Q: The target is an XRE family transcriptional regulator from Actinomycetes.

Its sequence is MSALPADDRRGRPDRTGRPERRAGAAPREPRWRDLVGEEFRAARRRQGGTLRDVARRANLSTQYLSEIERGRKEPSSEIIAAVAEALGLTLLDLTTGVADRLRGSAAPQRSAFRLAA

The starting design, a 70-residue minibinder, is SDEEEFDRLYARFENALQNIKNFLKAIQEAGDDGDDDERRRRFRILDELWRTLQDRWDELQAFVRRARRQ

Backbone model:
């Protein structure tokens, strides 16, 4: 009931403010924090867990956990460890999973240089 | 050559990754509990190791982008 309605007309959506670089597709190769977030989301979903419950166990806000899962934040190692613990993941498992995804991203790049040589 | 430079940068990425894994295995085997200063020091080291991993990955990707523009 006390939530702000849409009556606040501040912040016009068309204030020329569309960032020119916000294409729908990700223009960069995935970073390790993107892949950490994906691993967290996958683990949470396998357990049938909600953002709210996992965030509570990790002592984080639901918003902050959501941003971690989407790769929008660079959480400290301590925060990453807290989330991993809340999900029953070891840091070694997490690191291994992220590393394997980065290796998979690099393999086509390496092949391209061999063919161009 | 571009292939040799790629392999060099990739090896630096793999080295950074192995350092993380070795550190995590070492602290798991040590089994330290209850020392807050040691715990904080371990997280600071881990922060730096992961930052190094990201830096090596970024260097590799920057090279790939430069090489593709030729």
């Amino acid at each position: 009931m006390s939530a702000l309605p849409a009556d606040d007309r501040r912040g016009r959506p068309d204030r020329t403010g569309r960032p020119e670089r916000r294409a729908g597709a990700a223009p960069r190769e995935p970073r390790w924090r993107d892949l950490v977030g994906e691993e967290f989301r996958a683990a949470r979903r396998r357990q049938g867990g909600t953002l709210r419950d996992v965030a509570r166990r990790a002592n984080l806000s639901t918003q902050y956990l959501s941003e971690i899962e989407r790769g929008r934040k660079e959480p400290s190692s301590e925060i990453i460890a807290a989330v991993a613990e809340a999900l029953g993941l070891t840091l070694l498992d997490l690191t291994t999973g992220v590393a394997d995804r980065l290796r998979g991203s690099a393999a086509p790049q390496r092949s391209a240089f061999r063919l161009a040589a | 050559s571009d292939e040799e430079e790629f392999d060099r940068l990739y090896a630096r990425f793999e080295n950074a990754l192995q350092n993380i894994k070795n550190f995590l295995k070492a602290i798991q085997e040590a089994g330290d509990d209850g020392d807050d200063d040691e715990r904080r020091r371990r997280f600071r080291i881990l922060d730096e190791l992961w930052r190094t991993l990201q830096d090596r990955w970024d260097e590799l990707q920057a090279f790939v982008r430069r090489a593709r523009r030729q």

What is the site like?

A: The binder's two helices cover a hydrophobic stretch of the target that includes W32, L92, L102 and F113, with polar residues such as S77, Q109 and several arginines around it. All structures and binding changes here are computed predictions, not measurements.

Q: In the first trial, does L53→V push the binder's affinity up or down?

A: Up, by prediction, so it becomes the incumbent, the design to beat. On helix 2, L53 has no steady target contact, whereas valine rests against the target's W32. The compact side chain probably fits better beside that ring.

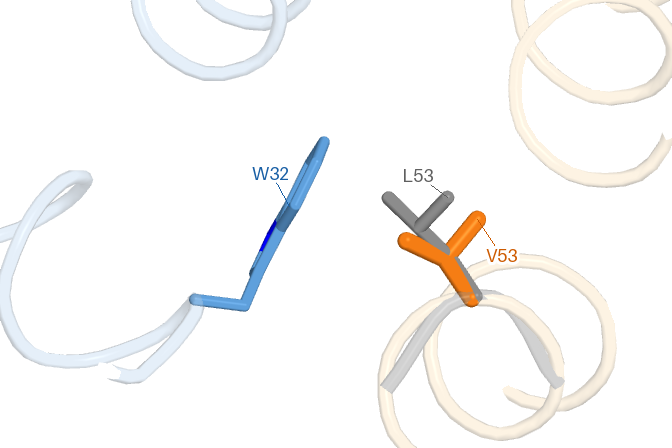
L53→V beside target W32, with the old side chain gray, the new one orange and target residues blue. These views use one predicted model apiece and draw its polar contacts as dashes; a bond that most other predictions lack is treated as absent in the text.

Q: Is E3→A with F6→W and R39→K beneficial, detrimental or neutral?

A: Neutral in the prediction, and the incumbent stays. On helix 1, W6 adds contact with target A106 and a hydrogen bond to target Q109. A3 touches target F113, but the salt bridges from positions 3 and 39 to target R114 and E78 disappear. Gains and losses may cancel.

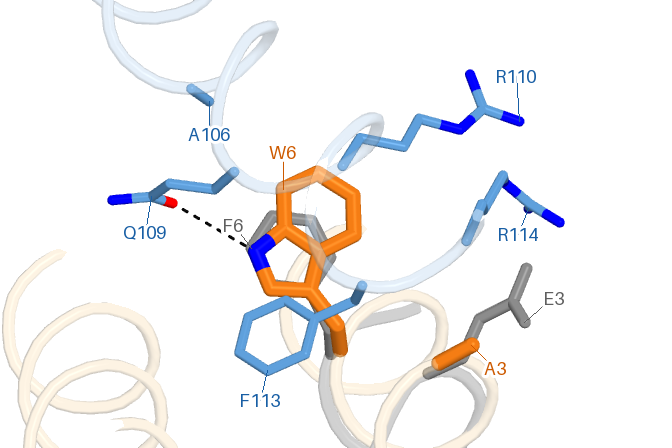
F6→W and E3→A with target A106, Q109, R110, F113 and R114.

Q: Q28→E would impair recognition of the target. True?

A: Not true; predicted recognition stays steady, and the substitution is not kept. Either side chain on helix 1 only grazes target L92.

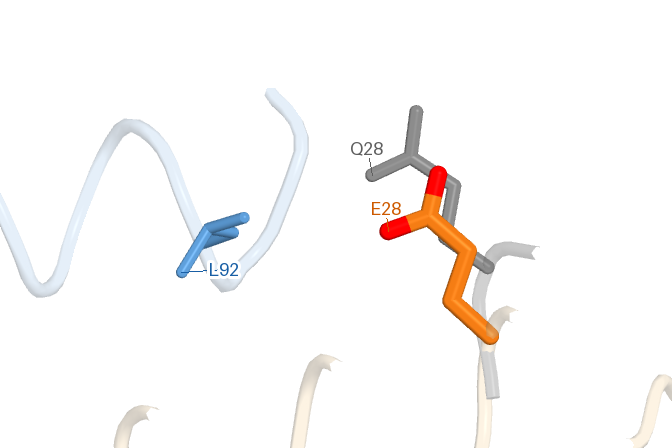
Q28→E near target L92.

Q: Which way do W57→I, D58→W and Q61→I move affinity?

A: Far down, as modelled, leaving no reliable placement for the binder. In the incumbent, W57 lies against target E29, L102 and A106 and hydrogen-bonds to the target backbone at P30, while Q61 bonds to target Q109. D58 has no steady partner. Isoleucine side chains can make neither bond, a plausible cause, though no substitution is isolated.

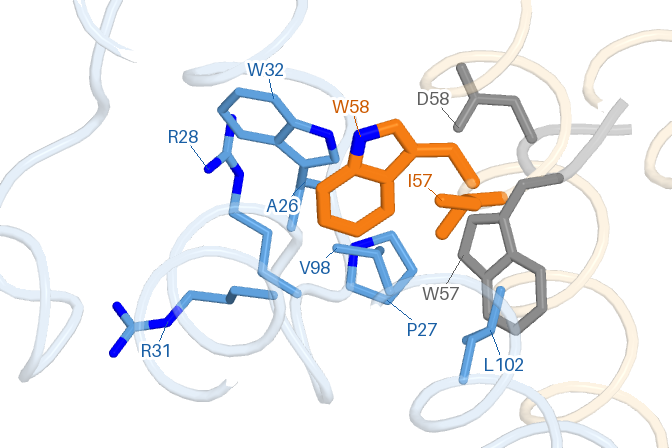
W57→I and D58→W with target residues including R31, W32 and L102.

Q: What label would you give F6→M, Q28→F and D47→E?

A: Strongly detrimental, the prediction says, and the binding position becomes uncertain. Binder F6 normally meets target Q109, R110 and F113, and binder D47 hydrogen-bonds to both the side chain and backbone of target S77. Glutamate's extra length might spoil that geometry, but the other substitutions could also be responsible.

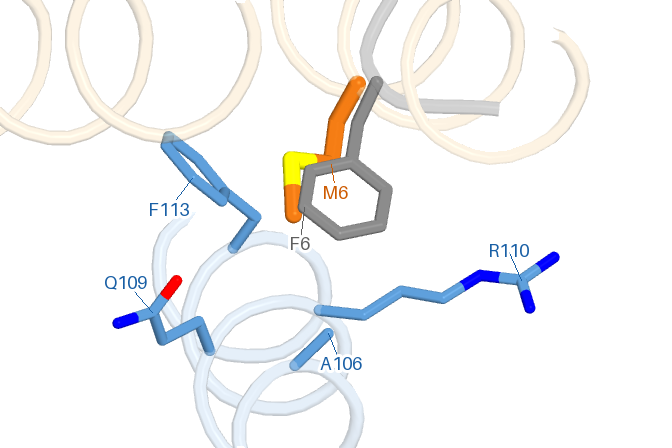
F6→M with target A106, Q109, R110 and F113.

Q: Would F6→W, Q28→E and W50→F impair recognition?

A: No, predicted recognition improves, and all three enter the incumbent. W6 again reaches target A106 and bonds to Q109, while E28 still skims target L92. F50 keeps tryptophan's contact with target W32 and adds S77 and I80, although binder Q54 loses target R31 and its bond to the W32 backbone. The first two substitutions appear in earlier neutral trials, which hints at F50, but the gain may need the combination.

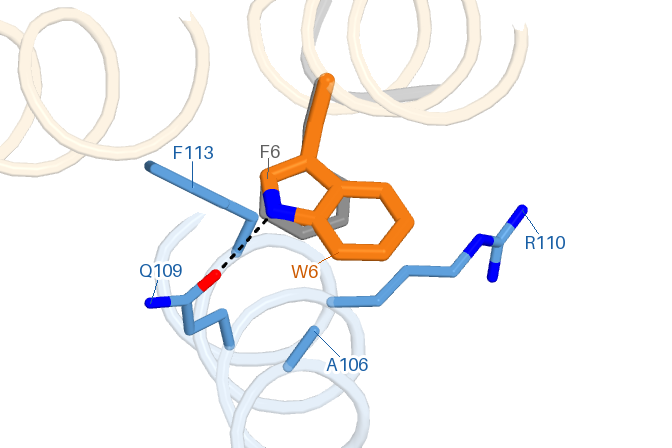
F6→W with target A106, Q109, R110 and F113.

Q: Does E3→A alone raise or lower affinity?

A: Neither, it seems from the prediction, so E3 stays. Alanine gives up a salt bridge to target R110 and touches F113 instead. Binder D7 picks up a bridge to target R114, which may compensate.

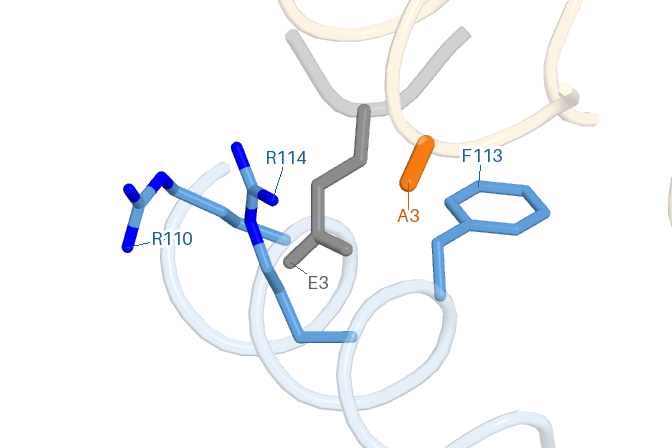
E3→A with target R110, F113 and R114.

Q: Choose a label for L17→R: beneficial, detrimental or neutral.

A: Detrimental by a wide predicted margin, with no dependable bound arrangement. L17, midway along helix 1, nestles against target W32 and A99. Arginine would probably bury a charge in that nonpolar patch, near the target's own R103.

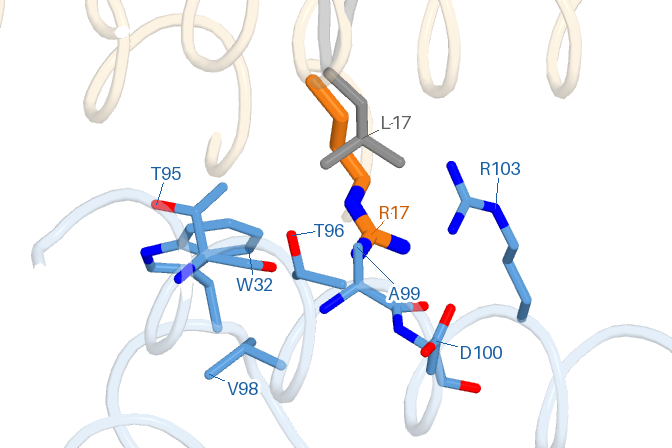
L17→R laid onto the earlier design's pose, with target residues including W32, A99 and R103.

Q: E3→Q, L60→I and Q61→A would harm recognition. Is that so?

A: Yes, predicted recognition falls sharply. Q3 trades the salt bridge to target R110 for a bond to the target's R114 backbone, and I60 loses a faint touch on target Q109. A61 cannot hydrogen-bond to Q109, and binder W6 loses its bond there too. Since removing E3's charge is tolerated alone, the losses around Q109 look the likelier cause.

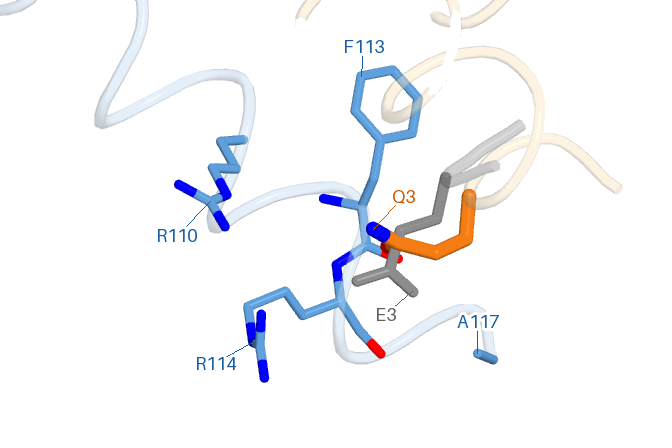
E3→Q with target R110, F113, R114 and A117.

Q: Up or down for D2→E, Q61→S and F63→Y?

A: Down, in computed affinity. Positions 2 and 63 still contact target F113, and binder W57 gains target S105. But serine appears too short to bond with target Q109, and W6's bond to it vanishes again. That suggests Q61 matters, without isolating it.

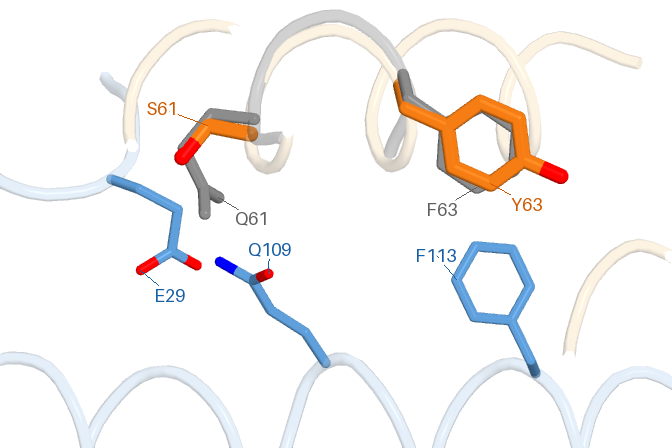
Q61→S and F63→Y with target E29, Q109 and F113.

Q: How would you classify F43→Y, L60→M and V64→I, all on helix 2?

A: As severely detrimental in the prediction, which the contacts explain poorly. Y43 retains target S77, E78 and A81, M60 only brushes the target, and I64 adds target F113. Elsewhere, binder E14 gains contact with target R103 and binder Q54 rearranges against target W32. One clue is that W6 again loses its bond to target Q109, perhaps through crowding.

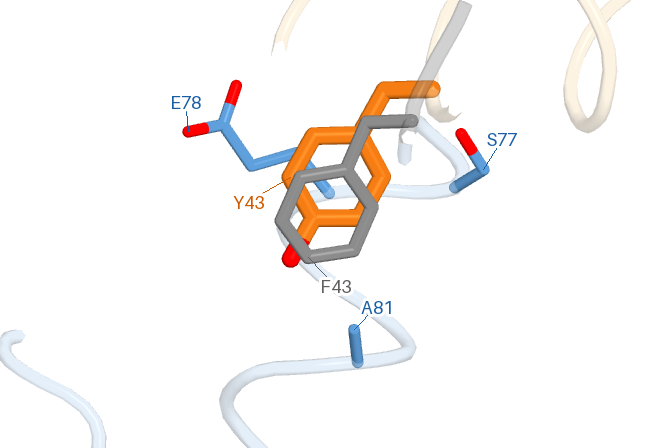
F43→Y with target S77, E78 and A81.

Q: True or false: D7→E, K21→L and Q54→S impair recognition.

A: False; modelled recognition improves, making this the incumbent. The longer E7 bridges to target R114 as well as R110. K21 lies on target L92, near the like charge of R103, whereas neutral L21 settles on target T95. S54 keeps target W32. Binder L17, L24 and W57 gain contacts, while E3 loses target R110 and F50 loses target I80. Better charge matching is a reasonable explanation, but the credit belongs to the set.

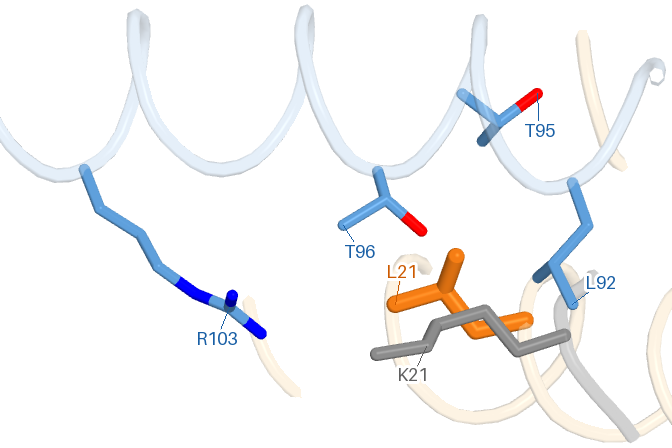
K21→L with target L92, T95, T96 and R103.

Q: Do L17→K, D47→N and R65→A send affinity up or down?

A: Steeply down, by prediction, and the binder sits differently on the target. L17 touches target W32, A99 and R103, but K17 meets only target L102. N47 lacks aspartate's hydrogen bonds to target S77 and lies against target W32 instead. Binder position 65 has no steady partner before or after. The result echoes arginine at 17, so a positive charge there is a likely cause, though losing the S77 bonds may contribute.

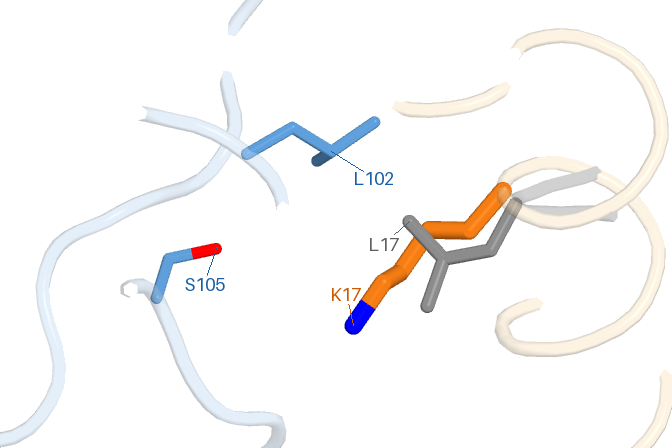
L17→K with target L102 and S105, the old binder laid onto the new pose.

Q: Are E3→A, L24→I and A26→K together beneficial, detrimental or neutral?

A: Neutral, as predicted, so none is kept. I24 covers target L91, L92 and T95 just as leucine does, and binder position 26 has no steady contact either way. A3 loses the bridge to target R114, possibly offset by new bonds from binder E28 to the target backbone at L91 and L92.

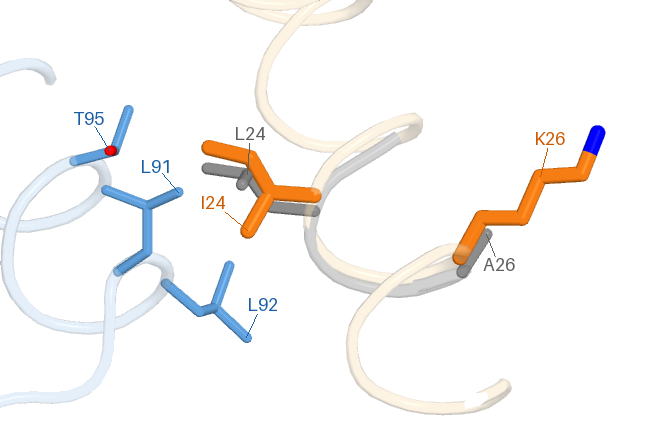
L24→I and A26→K with target L91, L92 and T95.

Q: N15→R, D35→T and F43→T would impair recognition. True?

A: Not true; computed recognition holds level, and the incumbent stays. Binder positions 15, on helix 1, and 35, in the loop, make no steady target contact. The small T43 keeps target E78 but gives up S77 and A81. Binder R39 loses its salt bridge, D47 its bond to the target's S77 backbone, and L17 its touch on target R103. New contacts from F50 to target I80 and T95, and from Y10 to target R110, may make up the difference.

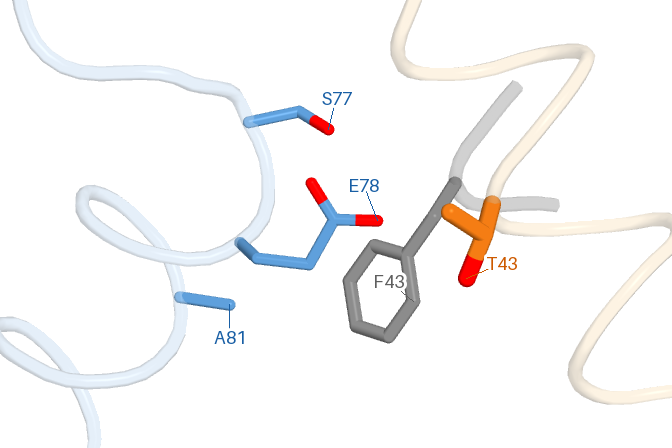
F43→T with target S77, E78 and A81.

Q: Where does F43→Y by itself take affinity?

A: In neither direction, as modelled, so F43 stays. Tyrosine makes the same contacts with target S77, E78 and A81, although binder R39 loses its bridge to E78. This suggests that the earlier drop with Y43 owes more to L60→M or V64→I, bearing in mind that the incumbent has changed since.

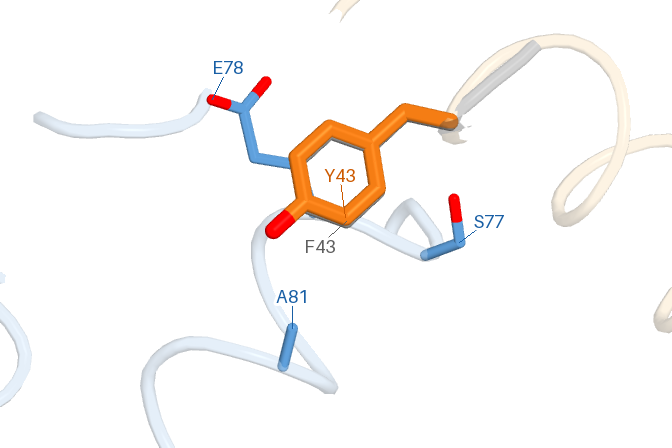
F43→Y with target S77, E78 and A81.

Q: Which label fits F13→H?

A: Heavily detrimental in the prediction, with no trustworthy placement of the binder. F13, on helix 1, presses against target L102. Histidine is also a ring, but smaller and more polar, and it probably covers that leucine poorly.

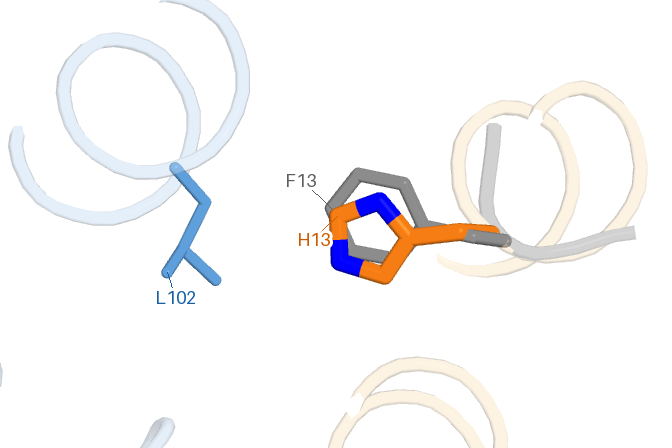
F13→H laid onto the earlier design's pose, with target L102.

Q: Which design comes out best overall?

A: The one carrying F6→W, D7→E, K21→L, Q28→E, W50→F, L53→V and Q54→S. Its predicted binding is far better than the starting design's, and its interface is modelled with confidence.

Its sequence is SDEEEWERLYARFENALQNILNFLKAIEEAGDDGDDDERRRRFRILDELFRTVSDRWDELQAFVRRARRQ

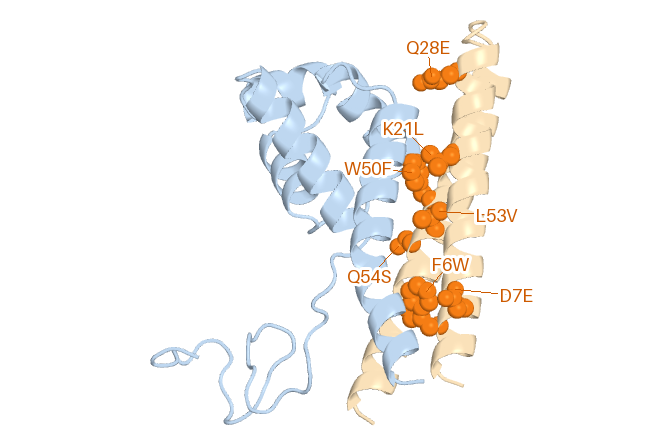
The final complex, with the target pale blue, the binder pale orange and side chains that differ from the start as orange spheres.

Q: So what does this target want from a binder?

A: The predictions favor a nonpolar center. The clearest cases are binder F13 on target L102 and binder L17 on target W32 and A99, so avoid histidine at 13 and a positive charge at 17. Compact V53 suits target W32. F50 and L21 extend the nonpolar face, though each improves the design only as part of a set.

Around that center, the favored designs keep hydrogen bonds from binder D47 to target S77, from W57 to the target's P30 backbone, and from W6 and Q61 to target Q109. Every trial that alters position 47, 57, 60, 61 or 64 fares worse, always alongside other substitutions, so even conservative changes there look risky. Acidic E7 and E14 match the target's arginines. The edges are more forgiving: alanine at 3, isoleucine at 24, lysine at 39 and threonine or tyrosine at 43 all appear in designs whose predicted binding is about unchanged.